Edits to a minibinder against a bacterial bifunctional DNA primase/polymerase

The target is a bacterial bifunctional DNA primase/polymerase, shown here with the sequence: MVTKPRMLDHALQYAHRGWHVFPLHSVRNGLCSCAKPSCENPAKHPRTEHGLLDATIDVDTIAKWWSTWPDANIGIRTGQISGVVVLDLDAKNGGLESWNELQDIHGRVETLTCRTGGGGLHLYFEAPADELKSTGSQIAPGIDTRAEGGYVVAPPSLHISGRRYQWEGEEW

The starting 65-residue minibinder has the sequence: MRRRRARIVLDADGNVVIVAEDEDGDVVNVWRFRSDRKRRRLYTISYRRDPNTGEFRRVVFEWRR

Here is the predicted structure of the unmutated complex.
């Protein structure tokens, strides 16, 4: 009998990879599980007391979190702690078009890619040896970095639109 | 299972640089992202290896509003 992987199973896979994870709010009845009337980051903000600072690879902690919140979306803390930097290509602000133009001009760049629930992309890169802050680092129209002090939502998290985050291409 | 083909590094001025490599680990493309803070302009400089000649070509691209 084939069973569907749980959100916990995905979180543990990321932890085994050295990616520090933490639980985010969920989508519940089309709304954020935080139950706030005007949630600015529905299903994208932390359930943990200290936000992304609580991210971990500790299996027992991760198991406790997803036992408490089985459908919690998964956050991955970016930067040196996880060894990854993510380029966030925001569909609403032209990030996909910017990336296509960069590749047309400068050549193709292939890396581990997630299609976001909002229709954009997350591009995963090895983190640099030196610290790279996430805050305000727009490198092209609609493209920002997620690095130190940042995090990303990971597949198969559910976006408020009803679409899931998905890895593009083959297993990595 | 393939290794990652691209990584991010920082140059001496702290600019984000993408380094892309082929299957053998040889660098085939380098993208440097820069900003002109005074004029609030973004631009990208790349060094791309020509697959036919092996020589790197420098390309500058500036984003327009």
């Amino acid at each position: 009998m084939v069973t569907k992987p749980r959100m916990l199973d995905h979180a543990l896979q990321y932890a085994h990879r050295g990616w520090h994870v933490f639980p985010l709010h969920s989508v519940r009845n089309g709304l954020c599980s935080c139950a706030k009337p005007s949630c600015e980051n529905p299903a994208k903000h932390p359930r943990t007391e200290h936000g992304l600072l609580d991210a971990t690879i500790d299996v027992d902690t991760i198991a406790k979190w997803w036992s408490t919140w089985p459908d919690a979306n998964i956050g991955i803390r970016t930067g040196q702690i996880s060894g990854v930097v993510v380029l966030d290509l925001d569909a609403k602000n032209g990030g996909l078009e910017s990336w296509n133009e960069l590749q047309d001009i400068h050549g193709r760049v292939e890396t581990l890619t997630c299609r976001t629930g909002g229709g954009g992309l997350h591009l995963y890169f090895e983190a640099p040896a030196d610290e790279l802050k996430s805050t305000g680092s727009q490198i092209a129209p609609g493209i920002d970095t997620r690095a130190e002090g940042g995090y990303v939502v990971a597949p198969p998290s559910l976006h408020i639109s009803g679409r899931r985050y998905q890895w593009e291409g083959e297993e990595w | 299972m393939r290794r990652r083909r691209a990584r991010i590094v920082l140059d001496a001025d702290g600019n984000v640089v993408i380094v892309a490599e082929d299957e053998d680990g040889d660098v085939v493309n380098v993208w440097r992202f820069r900003s002109d803070r005074k004029r609030r302009r973004l631009y990208t400089i790349s060094y791309r290896r020509d697959p036919n000649t092996g020589e790197f070509r420098r390309v500058v691209f500036e984003w327009r509003r």

All structures and binding outcomes described here are computational predictions, and none has been measured.

The first variant applies F61V to the starting design and is predicted to be harmful. In the binder's fifth strand, F61 lies against the target's helical residues E101 and I105. Valine keeps I105 and meets H106 but loses E101, suggesting that it is too short to cover the same stretch of helix. The starting design remains the template, meaning the best design so far, on which each new variant is built and against which it is judged.

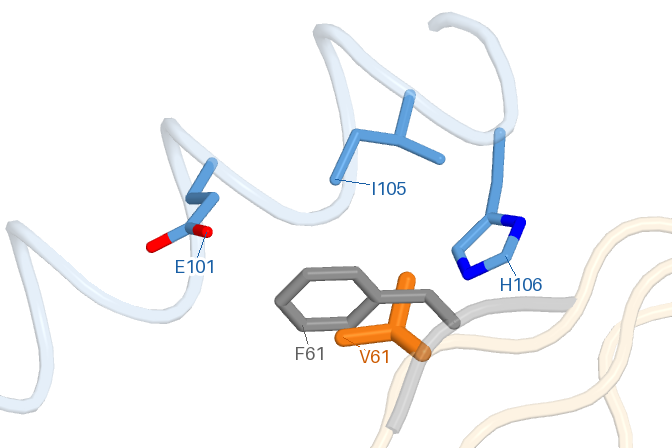
F61V beside target E101, I105 and H106, with the old side chain in gray, the new one in orange and target residues in blue. These views use one predicted model apiece and draw its polar contacts as dashes; only those that persist from model to model count as bonds in the text.

R7F, in the binder's first strand, is predicted to be helpful. The arginine only grazes target F125 and E126, whereas phenylalanine rests against E126 and P128. A flat ring probably suits the nonpolar surface of proline better than a flexible, charged chain does. F7 enters the template.

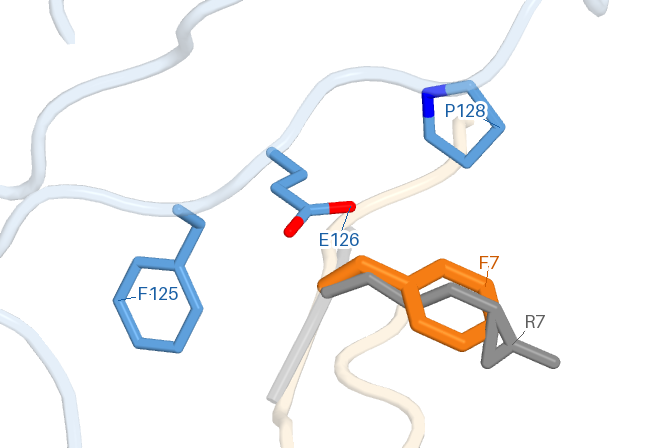
R7F near target F125, E126 and P128.

Combining F7L, I18R, R48Q and F61L is predicted to be very harmful. No reliable binding arrangement emerges, so the new contacts cannot be read. In the template, binder F7 meets target E126 and P128, I18 meets W99 and F125, R48 meets G107, and F61 meets E101 and I105. Placing a charge against the target's aromatic rings at binder position 18 is a plausible cause, but the edits cannot be separated here, and none is kept.

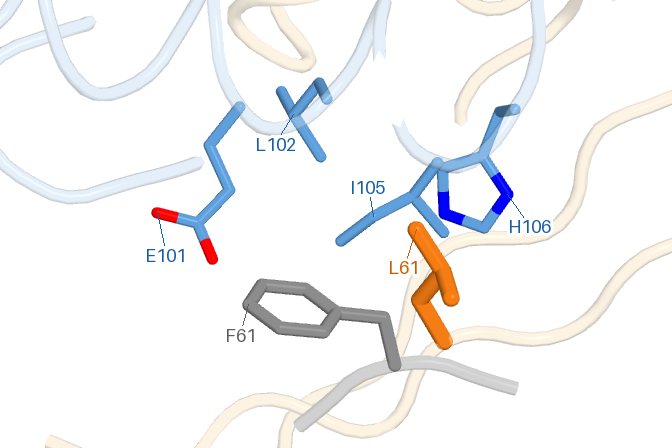
F61L overlaid on the template's pose, with target E101, L102, I105 and H106.

For R5F, also in the first strand, the predicted effect is strongly harmful. Binder R5 forms a salt bridge with target E126. Phenylalanine touches both E126 and L112 but cannot pair with a charge, and the added nonpolar contact appears to be poor compensation. The template retains R5.

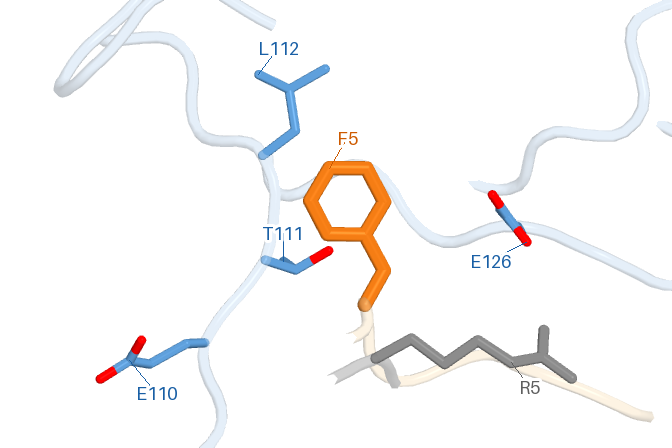
R5F among target E110, T111, L112 and E126.

W63F is predicted to be harmless, leaving the design about level with the template. From the binder's fifth strand, tryptophan spans target S98, E101, L102, A140 and P141. Phenylalanine keeps all of these except E101, and binder T44 gains a hydrogen bond to target H106. The smaller ring seems sufficient, but with no clear gain the edit is not adopted.

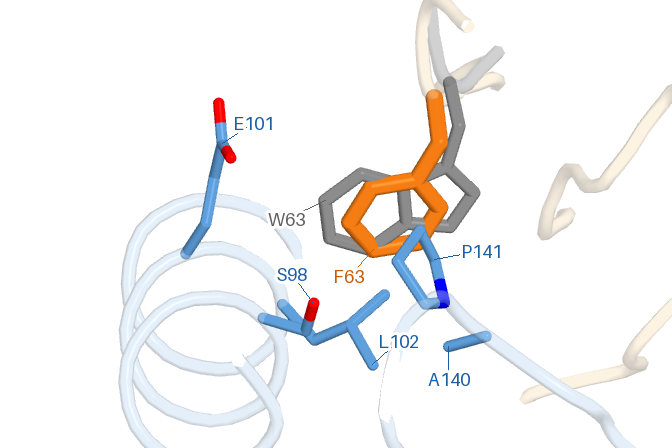
W63F with target S98, E101, L102, A140 and P141.

The F33W variant is predicted to be severely harmful. Binder F33, in the third strand, sits against the aliphatic side chains of target L102 and I139. With tryptophan, the binder has no dependable placement on the target. The larger ring may not fit this space, although there are no new contacts to confirm that. F33 stays.

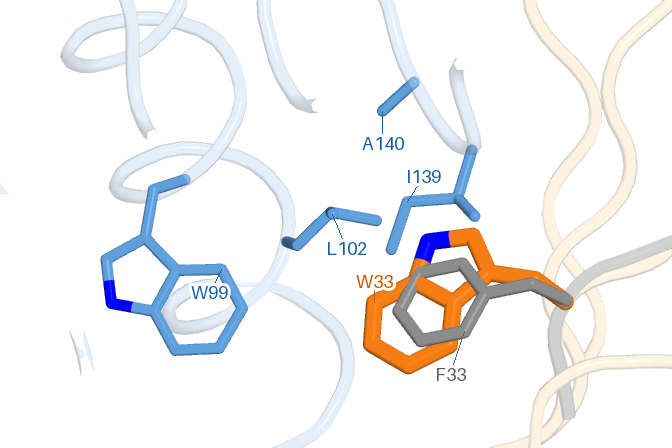
F33W near target W99, L102, I139 and A140.

W31I, on the same strand, is predicted to be helpful. Tryptophan touches target W99, L102, Q103, H106 and V109, while isoleucine touches only H106, so the contacts alone do not explain the gain. A compact, beta-branched residue may suit the strand and let the sheet settle more easily against the target helix. I31 is carried forward.

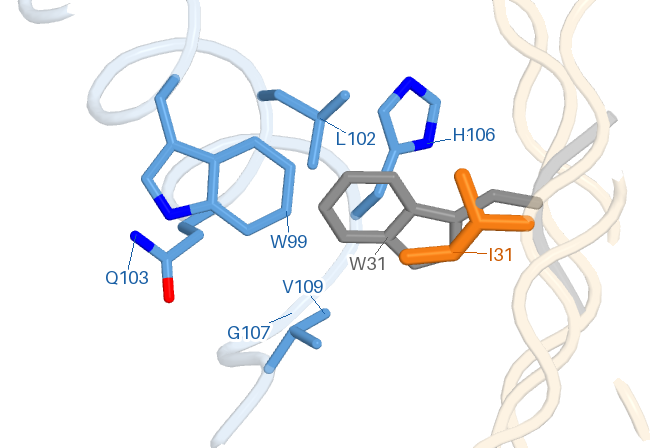
W31I with target W99, L102, Q103, H106, G107 and V109.

Together, A6H and L42F are predicted to be helpful. In the binder's first strand, alanine reaches only target F125, whereas histidine also meets V109 and E110 and hydrogen-bonds to the E110 backbone. In the fourth strand, phenylalanine keeps leucine's contacts with target Q138 and A140 and adds I139 and P141. Binder I31 also comes to touch target L102. Both larger side chains appear to fill available space beside target loops, and neither can be credited alone. Both join the template.

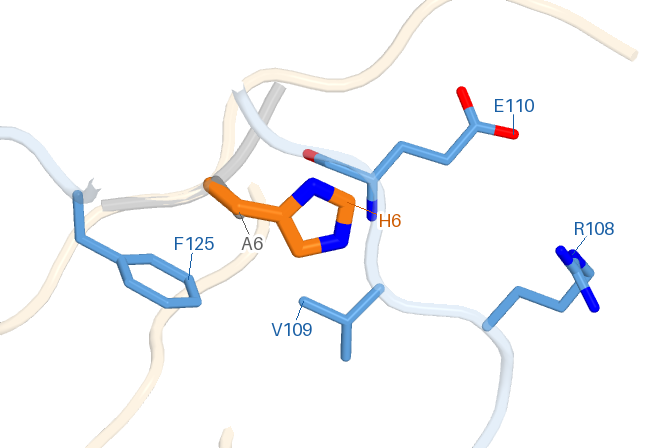
A6H beside target R108, V109, E110 and F125.

A strongly harmful effect is predicted for I18G. Isoleucine in the binder's second strand lies against target W99 and F125, and glycine makes no lasting contact. Binder G14 gains backbone hydrogen bonds to target K133 and S134, and binder V19 reaches F125, but binder I8, F33 and R48 lose target L87, L102 and H106, respectively. Removing the side chain probably leaves a nonpolar gap and loosens the strand, disturbing the wider interface. I18 is retained.

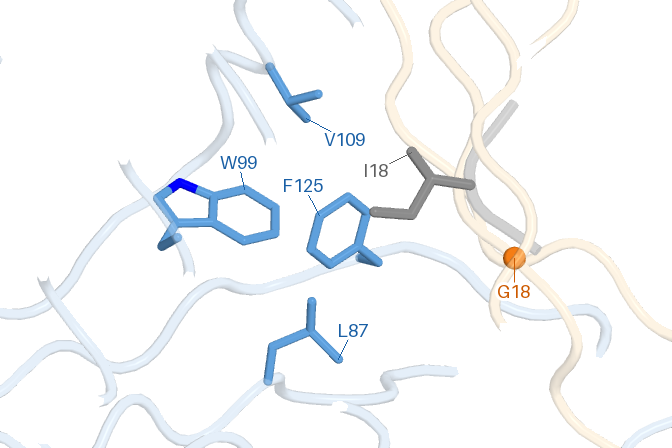
I18G near target L87, W99, V109 and F125.

A12G is predicted to be harmless, with no appreciable change. Alanine in this binder loop only brushes target K133, and glycine has no persistent partner. The position seems to contribute little, and the template keeps A12.

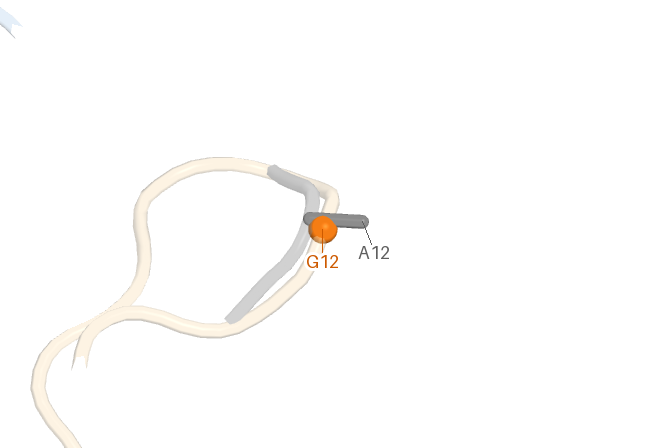
A12G, with no target residue close enough to be drawn.

S46T, in the binder's fourth strand, is predicted to be harmful. Both serine and threonine touch target H106 and hydrogen-bond to it, but in the variant the neighboring binder T44 no longer rests against that histidine. The extra methyl group may disturb a close fit even though the hydroxyl is preserved. Serine remains.

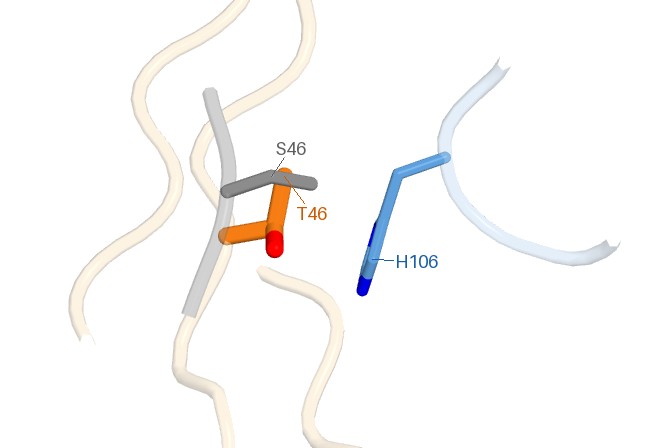
S46T beside target H106.

The variant carrying R3S, I8L, I18Y and N29L is predicted to be highly harmful. Binder position 3 has no regular contact before or after. L8 keeps target V85, L87 and F125 but lacks the backbone hydrogen bond that I8 makes with E126. Y18 keeps target F125 and exchanges W99 for V109, while L29 loses asparagine's hydrogen bond to the H106 backbone. The binder shifts, and its H6, I31 and T44 lose target V109, L102 and H106, respectively. The bulk of tyrosine and the lost hydrogen bonds could all contribute. The template is unchanged.

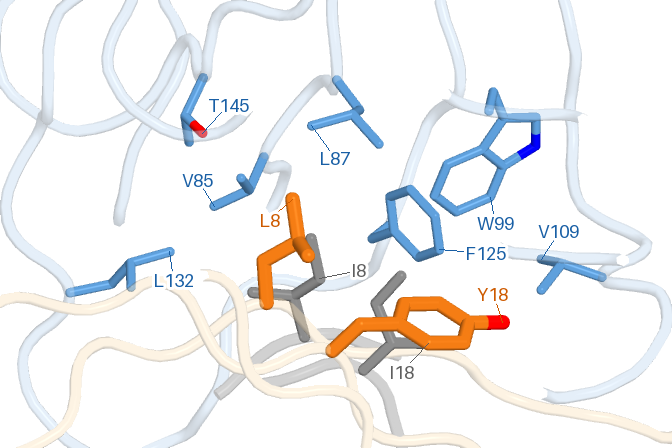
I8L and I18Y among target V85, L87, W99, V109, F125, L132 and T145.

Pairing N29L with R32I, both in the third strand, is predicted to be harmful. Binder position 29 trades its hydrogen bond to the target H106 backbone for contact with G107, and binder R48 loses H106. Position 32 stays clear of the target with either side chain. The lost hydrogen bond is the likelier cause, although R32I could act through the binder's fold. Neither edit is taken up.

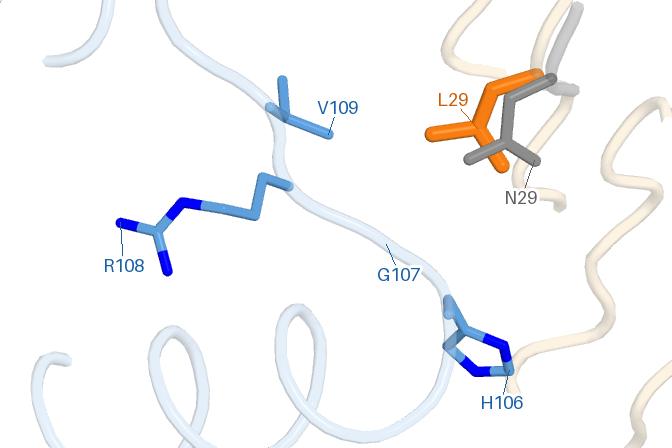
N29L near target H106, G107, R108 and V109.

On its own, I18R is predicted to be very harmful. The binder loses any well-defined position on the target. Arginine would bring a long, charged chain to the spot where isoleucine meets target W99 and F125, and burying that charge is likely to be costly. This edit could by itself account for the earlier variant that included it. With the glycine result, it suggests that the site needs a nonpolar side chain, and I18 stays.

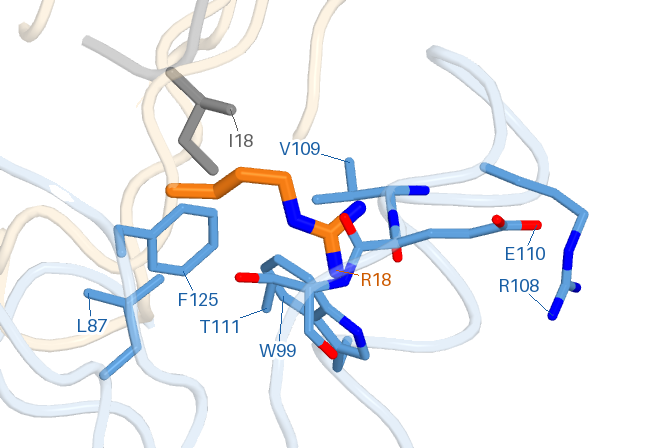
I18R overlaid on the template's pose, with target L87, W99, R108, V109, E110, T111 and F125.

I8M is predicted to be harmful by a wide margin. In the binder's first strand, I8 nestles against target V85, L87 and F125, and its backbone hydrogen-bonds to that of E126. The variant docks differently, with methionine against target W99, L102, Q103, H106 and V109. An unbranched, flexible chain may hold the original site less well despite being hydrophobic. The edit is discarded.

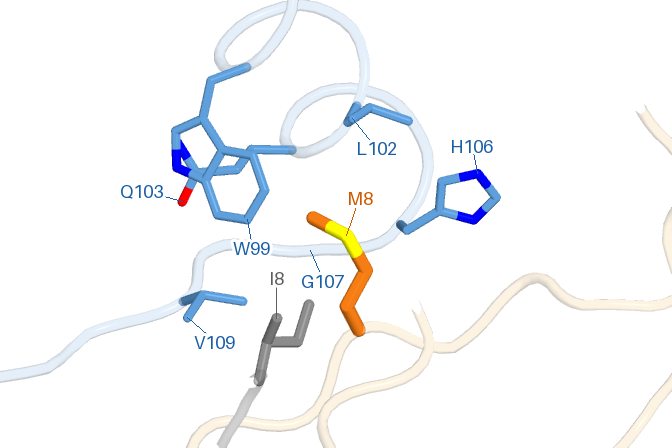
I8M, with the old binder overlaid on the new pose, near target W99, L102, Q103, H106, G107 and V109.

I8L with N29L is predicted to be harmful. Binder L8 preserves the contacts with target V85, L87 and F125, but the backbone hydrogen bond to E126 is absent. Binder L29 touches target H106, yet its side chain cannot hydrogen-bond as asparagine does. Either loss could matter, and the template keeps both original residues.

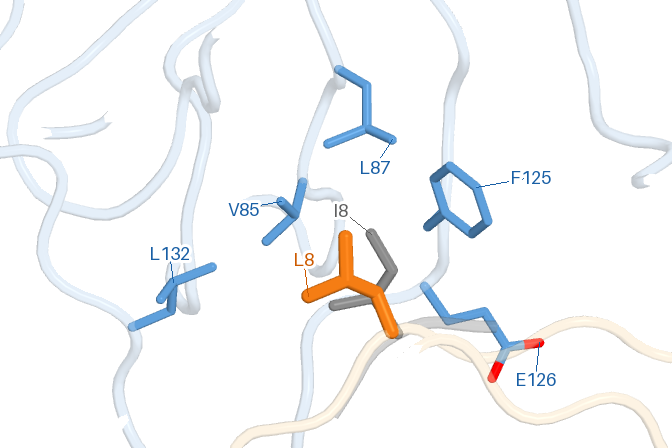
I8L with target V85, L87, F125, E126 and L132.

The combination of I8L, S35Y, V59R and W63F is predicted to be helpful. Binder L8 again lacks the backbone bond to target E126, but adds P128 to V85, L87 and F125. Position 35 has no stable target contact as serine or tyrosine. In the fifth strand, R59 meets target I105 where valine met H106, and F63 keeps S98, L102, A140 and P141 while giving up the hydrogen bond that W63 makes to E101 in this template. Elsewhere, binder L10 gains target D130 and I18 gains V109, while binder H6, F7 and I31 lose target F125, E126 and L102, respectively. These mixed changes point to no single cause. Leucine is evidently tolerated at position 8 here, which casts more suspicion on N29L in the preceding variant. All four edits enter the template.

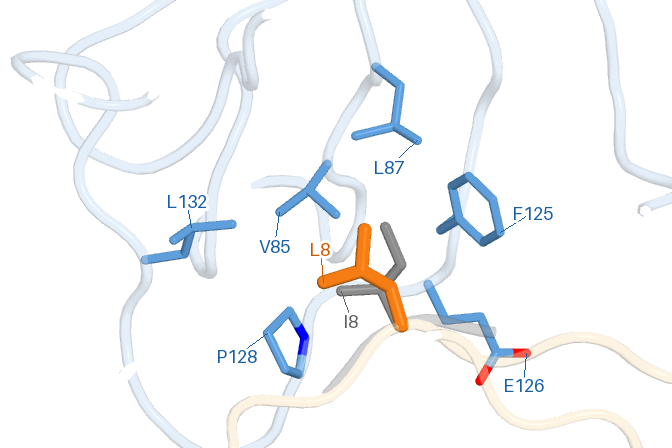
I8L with target V85, L87, F125, E126, P128 and L132.

Introducing R3F, N29P, F33L and R48L is predicted to be severely harmful. In this template, R3 in a binder loop forms salt bridges with target E110 and E171, N29 hydrogen-bonds to the H106 backbone, and R48 rests against H106. None of their replacements holds a target contact. Binder L33 keeps target I139 but loses L102, which binder T44 now touches, and binder I18 loses F125. Proline may also distort the third strand. The damage cannot be assigned to one edit, and none is retained.

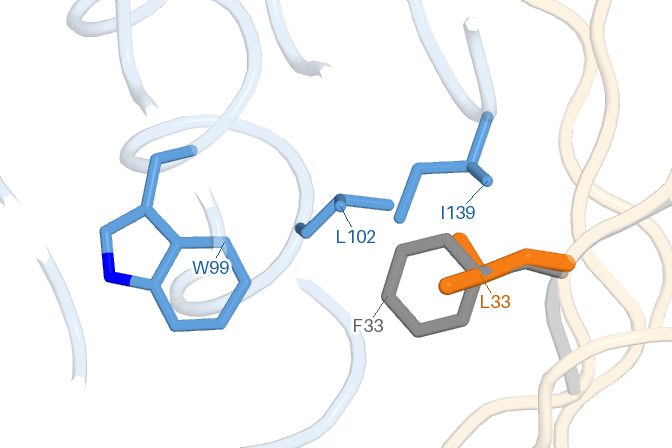
F33L near target W99, L102 and I139.

The best design overall carries A6H, R7F, I8L, W31I, S35Y, L42F, V59R and W63F. It is predicted to bind far better than the starting design, with a confidently modelled interface, and its sequence is: MRRRRHFLVLDADGNVVIVAEDEDGDVVNVIRFRYDRKRRRFYTISYRRDPNTGEFRRRVFEFRR

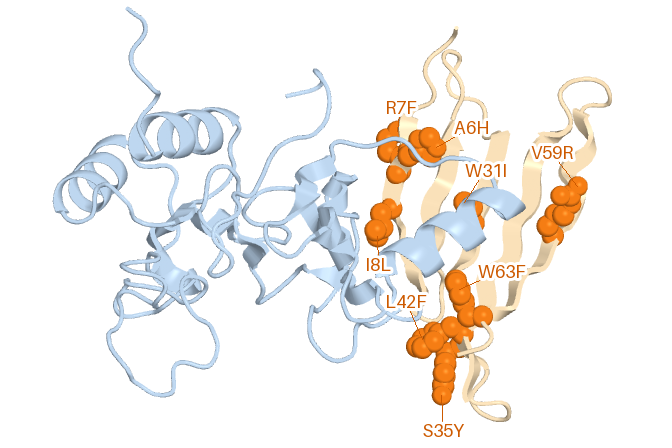
The final complex, with the target in pale blue, the binder in pale orange and side chains that differ from the start as orange spheres.

The predictions favor a binder sheet with closely fitted nonpolar side chains at its center. Binder position 8 suits isoleucine or leucine against target V85, L87 and F125, position 18 suits isoleucine against W99 and F125, and position 33 suits phenylalanine against L102 and I139. Isoleucine is preferred to tryptophan at position 31. Aromatic rings at binder positions 42, 61 and 63 cover the target's Q138 to P141 loop and the helix bearing S98, E101 and I105. Phenylalanine is also favored over arginine at position 7, although it has no lasting contact in the final model.

Around this center, the predictions favor polar partners: binder R5 for target E126, and the small S46, alongside T44, for target H106. Binder N29 at the H106 backbone, H6 at the R108 and E110 backbone, and R3 at E110 and E171 also appear useful, though they were changed only in combination with other edits. The substitutions to avoid are glycine or arginine at binder position 18, methionine at 8, tryptophan at 33, phenylalanine at 5, threonine at 46, valine at 61 and, probably, any loss of the hydrogen-bonding side chain at 29.